# Fitting a nanobody to a bS18 acetyltransferase

A surface that mixes charged and greasy side chains poses a chemical problem: a binder must cover the hydrocarbon without stranding polar groups away from water. The site studied here is such a surface, formed mostly by strands and loops of the [ribosomal protein bS18]-alanine N-acetyltransferase from Rhodobacterales. The binder is a 113-residue nanobody.

Target sequence: MKPEKLANIHAAAFPKGRSWSTAEFRKMQDNPYTYLTTEEHGFAIWRSIANEAELLTIAVHPSQQNRGFGNSLMQNWMAQAAETANTAFLEVATNNASACKLYEKFGFLTVSLRKNYYAIEKGFIHAKLMRARLPFTHIQRAQ

Starting nanobody: DVQLVESGGGLVQPGGSLRLSCAASESIEFFLFLAWYRQGPGEQRELVAVINSSGNTVYADSVKGRFTISRDNAKNMVYLLMSNLRPEDTAVYYCNRFDSEPWGQGTQVTVSS

A model of the two together, with the target as the first chain:
Amino acid sequence: MKPEKLANIHAAAFPKGRSWSTAEFRKMQDNPYTYLTTEEHGFAIWRSIANEAELLTIAVHPSQQNRGFGNSLMQNWMAQAAETANTAFLEVATNNASACKLYEKFGFLTVSLRKNYYAIEKGFIHAKLMRARLPFTHIQRAQ
Amino acid sequence: DVQLVESGGGLVQPGGSLRLSCAASESIEFFLFLAWYRQGPGEQRELVAVINSSGNTVYADSVKGRFTISRDNAKNMVYLLMSNLRPEDTAVYYCNRFDSEPWGQGTQVTVSS
Repeated sequence: MKPEKLANIHAAAFPKGRSWSTAEFRKMQDNPYTYLTTEEHGFAIWRSIANEAELLTIAVHPSQQNRGFGNSLMQNWMAQAAETANTAFLEVATNNASACKLYEKFGFLTVSLRKNYYAIEKGFIHAKLMRARLPFTHIQRAQ
Repeated sequence: DVQLVESGGGLVQPGGSLRLSCAASESIEFFLFLAWYRQGPGEQRELVAVINSSGNTVYADSVKGRFTISRDNAKNMVYLLMSNLRPEDTAVYYCNRFDSEPWGQGTQVTVSS
């Protein structure tokens, strides 16, 4: 997936927030510890060093949301990260309920709260630091 | 944004040792990665060492066995212990949240006889 398409998807997925530019995506691709995982209409950017991985951003084009691409991206990036890391982390705004639910589905648990981490028009929003073990294995319903 | 302030640089003879310090303006406990970088004259900034939240480390090949990165979360400090210094270690050294703006002023290390 080319940097221009990444920027278009990111801008569409985060219309009220800061979106990454085409140049920022090119710069990310030059970083030796940063990786890109893609699906048809979405992507995840993550990094891995010192046996820990971090999800930096995940985006699915709004026209294609709720079609399982978010789940597929999570499965794929976490499987790739498990080749070099035993633990994954991410940060998420506490008011982003849909993202939090997605991450919890993939074994992420809150390990810390960062007060007033994100600036907004009327103040600040807290962030959660979440952690999951790698590799991730979907838990089957027990019989 | 967190402010990271480097110190402890100086002039040292080949084979000498220095400990660089990095003071954070807020708690570093929640930073997944903390790193030292360096930039020699006319060169691009390069990664020297990384320490993760669990204390695991990675080093550039050029400094393995000579440099040790550490973090003290209680004091909000990151350290780089440099041993057996060589002239090619001469650079401005930077502490950072792993390639993230903003960058500090750095601290100069000069290895010269």

Numbering is sequential along each chain, not by an antibody scheme. All structures and effects on binding are computed judgments from a model, not measurements.

Initially, the binder's CDR1 rests against target E52, E54, F89 and neighboring residues, CDR2 meets target I49, A50 and E52, and CDR3 reaches target Y33, R47 and I49. Each trial mutates the template, meaning the best design so far.

## Trial 1: E to P at position 26, F to V at 30, S to F at 54

These mutations are predicted to be very damaging, and the model cannot place the binder reliably. In the template, E26 grazes target R114, F30 lies against target S112, and S54 hydrogen-bonds to target E52. Stiffening the backbone, shrinking a side chain or removing the hydroxyl could each contribute.

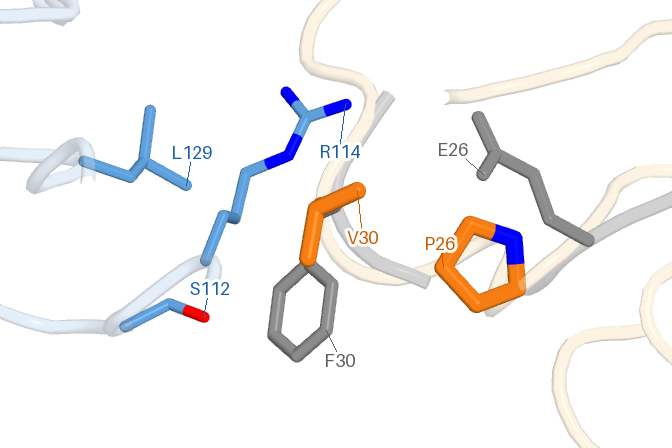
Binder F to V at 30 and E to P at 26 with target S112, R114 and L129; close-ups show old side chains gray, new ones orange and target residues blue. Here and below, any dashes link polar atoms that lie close in one sampled model; the text goes by what most predictions agree on, which may be fewer bonds.

## Trial 2: N to Y at position 52

The variant is far less likely to bind, by the model, and its position is uncertain. Binder N52, in CDR2, hydrogen-bonds to the backbone of target A50 and nestles against target A50 and E52. A large ring probably cannot reproduce this close polar fit.

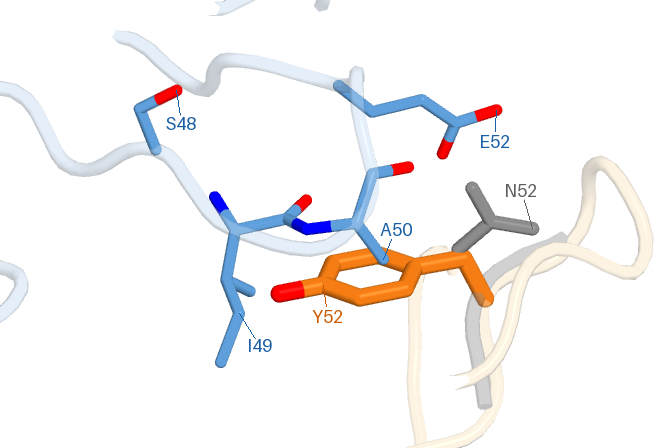
Binder N to Y at 52, laid onto the template's pose, with target S48, I49, A50 and E52.

## Trial 3: L to F at position 32, S to A at 53

The pair is predicted to be damaging, with no dependable docking. Binder L32 touches target E54 and F89, where a rigid ring may fit poorly. Alanine also lacks the hydroxyl that binder S53 offers target E52. Either change could be responsible.

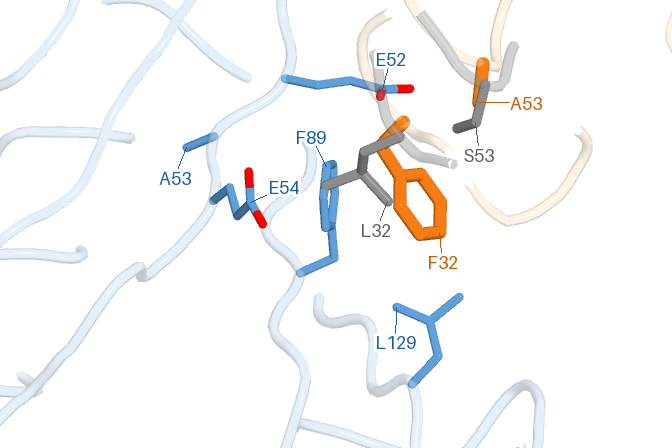
Binder L to F at 32 and S to A at 53 with target E52, A53, E54, F89 and L129.

## Trial 4: F to W at position 98

Tryptophan is predicted to be tolerated, but brings no clear gain, so the template stays. Like phenylalanine, it covers target Y33, R47 and I49, suggesting room for a larger ring at this CDR3 position. However, its backbone hydrogen bond to target R47 disappears, as does binder F31's contact with target R114.

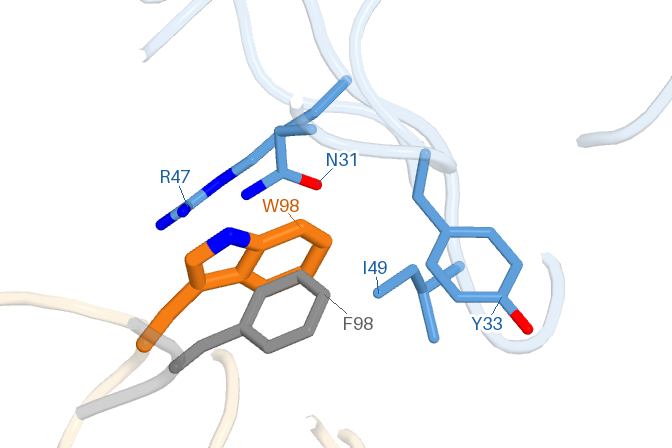
Binder F to W at 98 with target N31, Y33, R47 and I49.

## Trial 5: N to F at position 52

By the model, binding becomes much less likely, and no trustworthy arrangement emerges. Phenylalanine has no side-chain group to bond with the backbone of target A50. Its resemblance in outcome to tyrosine suggests that tyrosine's hydroxyl is not the problem.

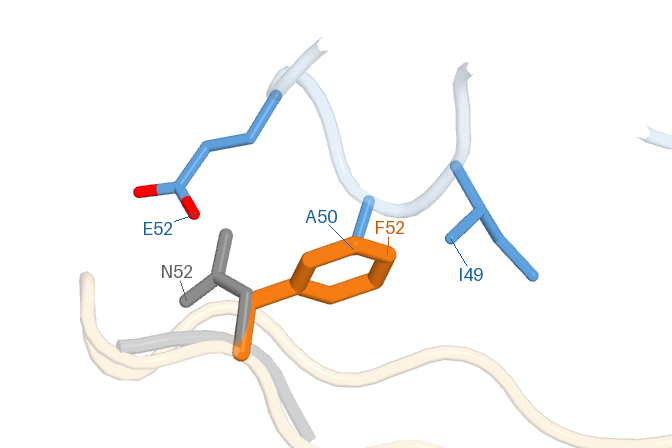
Binder N to F at 52, laid onto the template's pose, with target I49, A50 and E52.

## Trial 6: N to M at position 52, S to N at 53, F to L at 98

This combination is predicted to be severely damaging, leaving the complex ill defined. It removes the amide that binds target A50, alters the hydrogen-bond partner of target E52, and takes the ring away from target Y33, R47 and I49. Their separate costs are unknown.

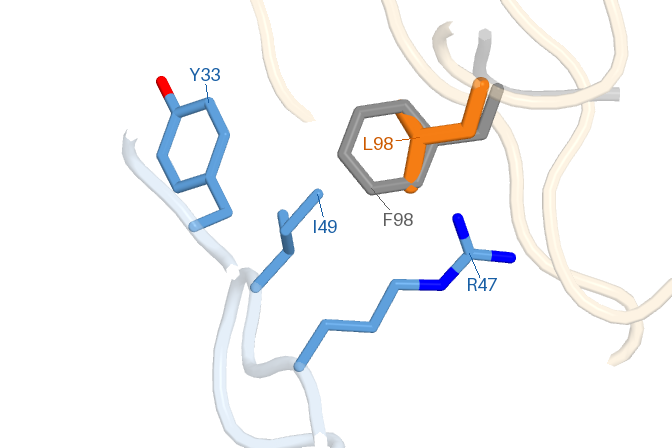
Binder F to L at 98 with target Y33, R47 and I49.

## Trial 7: R to H at position 97, F to W at 98

The model rates this variant far less likely to bind and cannot dock it convincingly. Binder R97 sits near target R114, so histidine might be expected to ease repulsion. Since tryptophan alone is tolerated, suspicion falls on histidine or the pairing, though the contacts do not explain why.

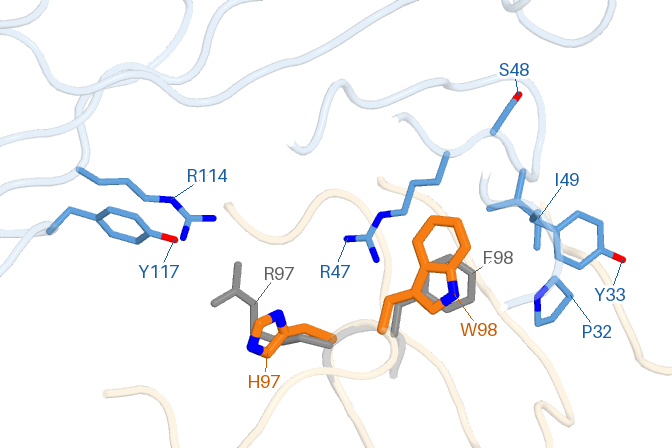
Binder F to W at 98 and R to H at 97 with target P32, Y33, R47, S48, I49, R114 and Y117.

## Trial 8: S to Y at position 54, D to N at 99

Together these are predicted to be damaging, and the binder's placement is doubtful. A bulky ring replaces the serine bonded to target E52, while binder position 99, which only brushes target N31, loses its charge. Neither effect is isolated.

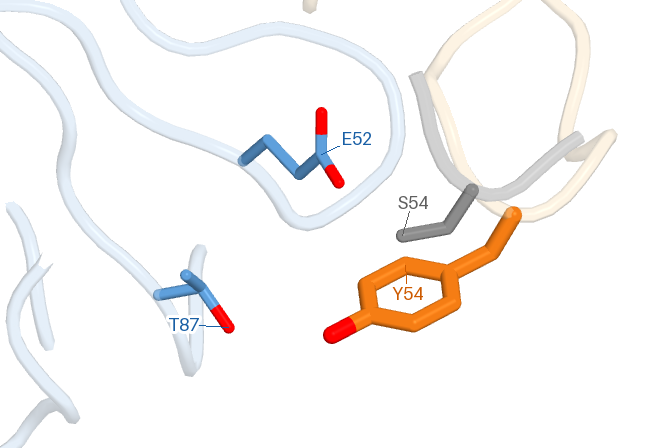
Binder S to Y at 54 with target E52 and T87.

## Trial 9: N to R at position 56, S to Q at 100

The pair is predicted to be advantageous and is carried forward as the template. Binder R56 keeps asparagine's contact with target A50 and extends to target N51, plausibly through its greater length. Binder Q100 skims target R47 and L56, where serine had no lasting contact. Binder D99 gains a hydrogen bond to target N31, while binder S54 loses its bond to target E52. Credit cannot be divided between the mutations.

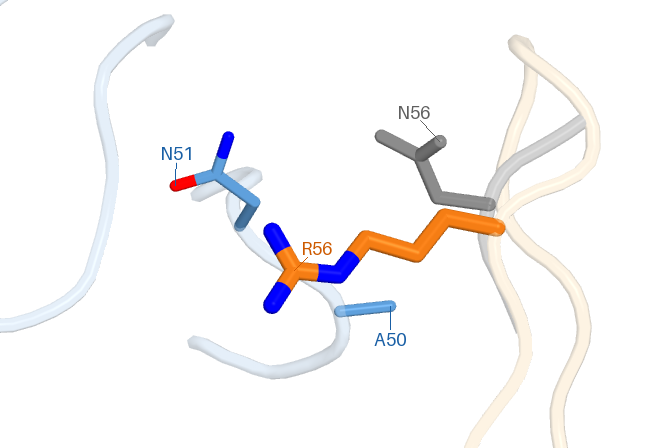
Binder N to R at 56 with target A50 and N51.

## Trial 10: F to Y at position 33

One added hydroxyl is predicted to be highly damaging, and the model settles on no clear complex. Binder F33, in CDR1, presses against target R47, I49 and E52. A polar tip may be difficult to accommodate here without disturbing neighboring contacts.

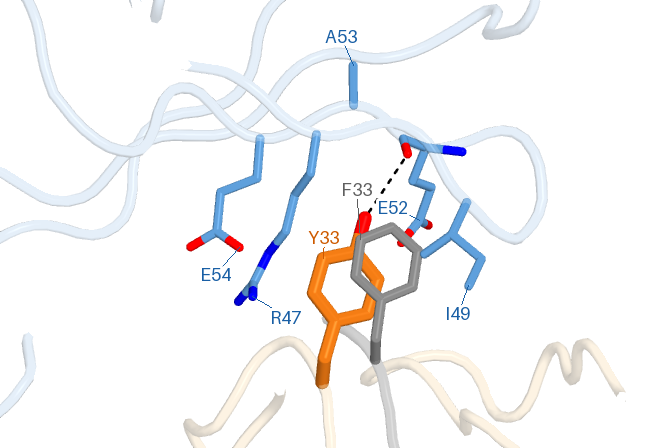
Binder F to Y at 33 with target R47, I49, E52, A53 and E54.

## Trial 11: S to V at position 53, R to K at 56, F to L at 98

Binding is much less likely, by the model, with no reliable geometry to inspect. Valine cannot hydrogen-bond to target E52 through its side chain, lysine changes the group beside target A50 and N51, and leucine offers target Y33, R47 and I49 less surface. Any of these could matter.

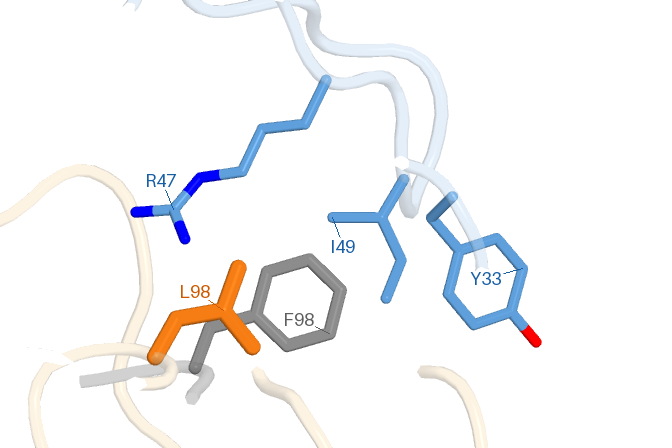
Binder F to L at 98 with target Y33, R47 and I49.

## Trial 12: F to W at position 31, L to N at 32, Q to D at 100

This variant is more likely to bind, by the model, and becomes the template. Binder D100 turns a glancing contact into a salt bridge with target R47. Binder N32 hydrogen-bonds to target E54 and still touches F89, but gives up leucine's contact with target E52. Binder W31 meets target R114 more lightly than phenylalanine did.

Elsewhere, binder F30 reaches target V111, and the backbone of binder S53 bonds to target E52. Charge pairing is a plausible source of the gain, but is not tested alone.

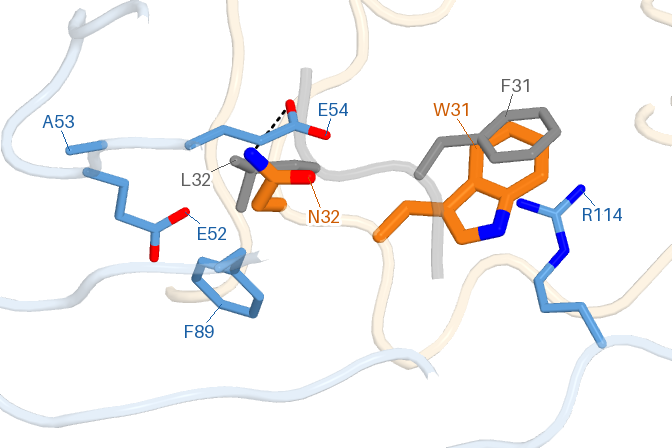
Binder L to N at 32 and F to W at 31 with target E52, A53, E54, F89 and R114.

## Trial 13: S to N at position 53, F to Y at 98

These modest substitutions are predicted to be very damaging, and the docking becomes uncertain. Binder S53 holds target E52 through both backbone and side chain, a geometry asparagine may upset. Tyrosine adds a hydroxyl to the ring facing target Y33, R47 and I49. Either could be costly.

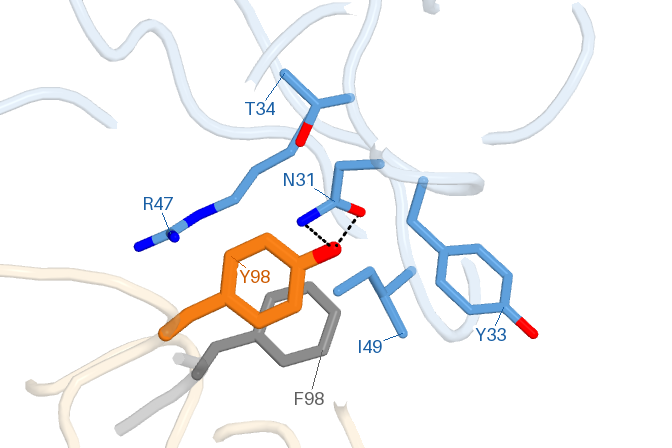
Binder F to Y at 98 with target N31, Y33, T34, R47 and I49.

## Trial 14: N to I at position 52

Isoleucine makes binding far less likely, by the model, which again finds no credible placement. It is much smaller than the rings tried here, so bulk alone seems an insufficient explanation. Every replacement tried lacks the amide that bonds to the backbone of target A50.

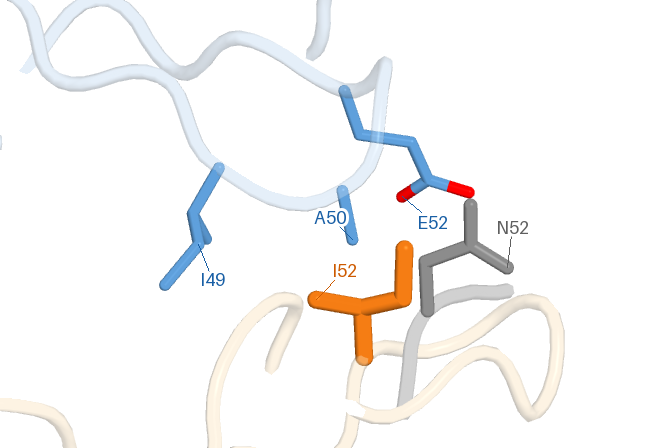
Binder N to I at 52 with target I49, A50 and E52.

## Trial 15: N to I at position 32

The mutation is predicted to be advantageous and joins the template. Binder I32 sacrifices the hydrogen bond to target E54 but fits against target E52, E54, F89 and L129. Glutamates have hydrocarbon stems, so this patch is probably greasier than its charges suggest. Binder F30 also trades target V111 for R114, while binder R97 comes near the like-charged target R47.

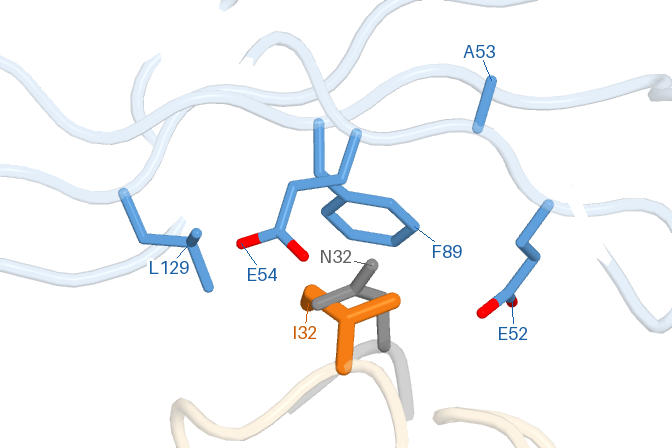
Binder N to I at 32 with target E52, A53, E54, F89 and L129.

## Trial 16: F to I at position 98

Here isoleucine is predicted to be strongly damaging. It keeps the backbone hydrogen bond to target R47 and contact with I49, but no longer covers target Y33 or R47. Binder I32 also loses target E52, and binder V58 loses target I49. Given the tolerance for tryptophan, a broad aromatic face appears to matter more than that hydrogen bond.

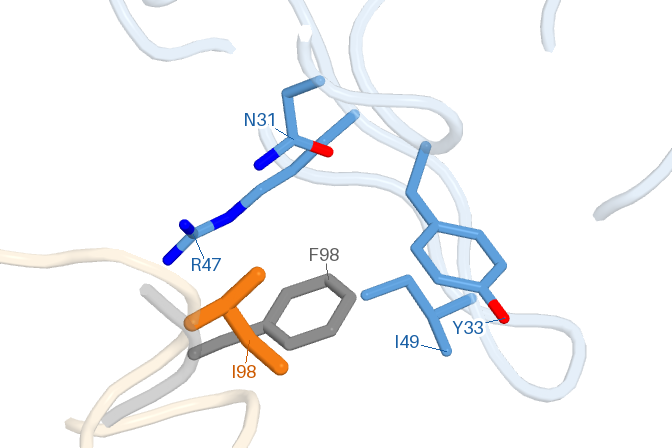
Binder F to I at 98 with target N31, Y33, R47 and I49.

## Trial 17: F to Y at position 33, E to T at 101

The model judges this variant much less likely to bind. Binder Y33 retains contact with target I49 and E52 and adds hydrogen bonding to the backbone there. However, binder T101 abandons glutamate's salt bridge with target K27, and binder I32 loses target E52. Tyrosine also fares badly alone, so the lost bridge need not be the whole cause.

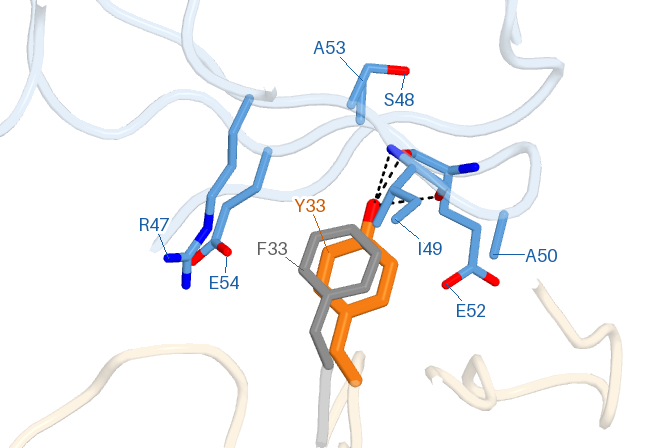
Binder F to Y at 33 with target R47, S48, I49, A50, E52, A53 and E54.

## What this target wants from a binder

The best design comes from trial 15 and carries W31, I32, R56 and D100. It has a confidently modelled interface and is predicted to be far more likely to bind than the start.

Final nanobody: DVQLVESGGGLVQPGGSLRLSCAASESIEFWIFLAWYRQGPGEQRELVAVINSSGRTVYADSVKGRFTISRDNAKNMVYLLMSNLRPEDTAVYYCNRFDDEPWGQGTQVTVSS

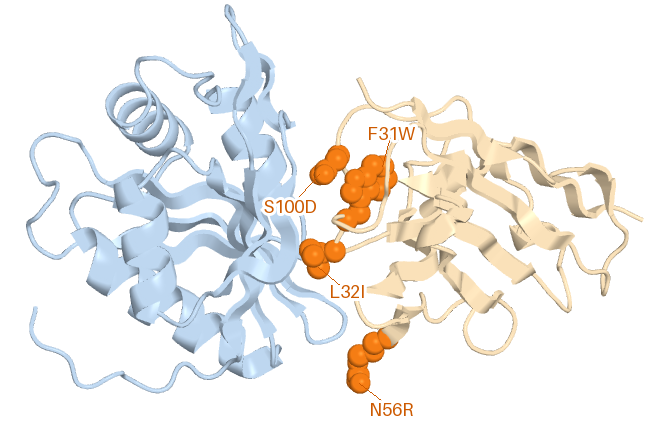
The final complex, with the target pale blue, the binder pale orange and side chains that differ from the start as orange spheres.

The predictions favor a hydrophobic core: binder F33, V50 and V58 around target I49, phenylalanine or possibly tryptophan at 98 across target Y33 and R47, and isoleucine at 32 against target F89 and L129. Beside it, they favor compact polar side chains, with binder N52 bonding to the backbone of target A50 and binder S53 to target E52, although position 53 is never varied alone.

Around this core, binder F30 covers target S112 through R114, and R56 reaches target N51. Binder E26, R97, D100 and E101 pair with target R114, E91, R47 and K27, respectively; the individual value of these salt bridges is untested.

The predictions argue against aromatic or greasy replacements at binder position 52, a hydroxyl on the ring at 33, and losing the ring at 98. At this site, an extra hydrogen bond does not guarantee better predicted binding, and well-fitted hydrocarbon can be worth more.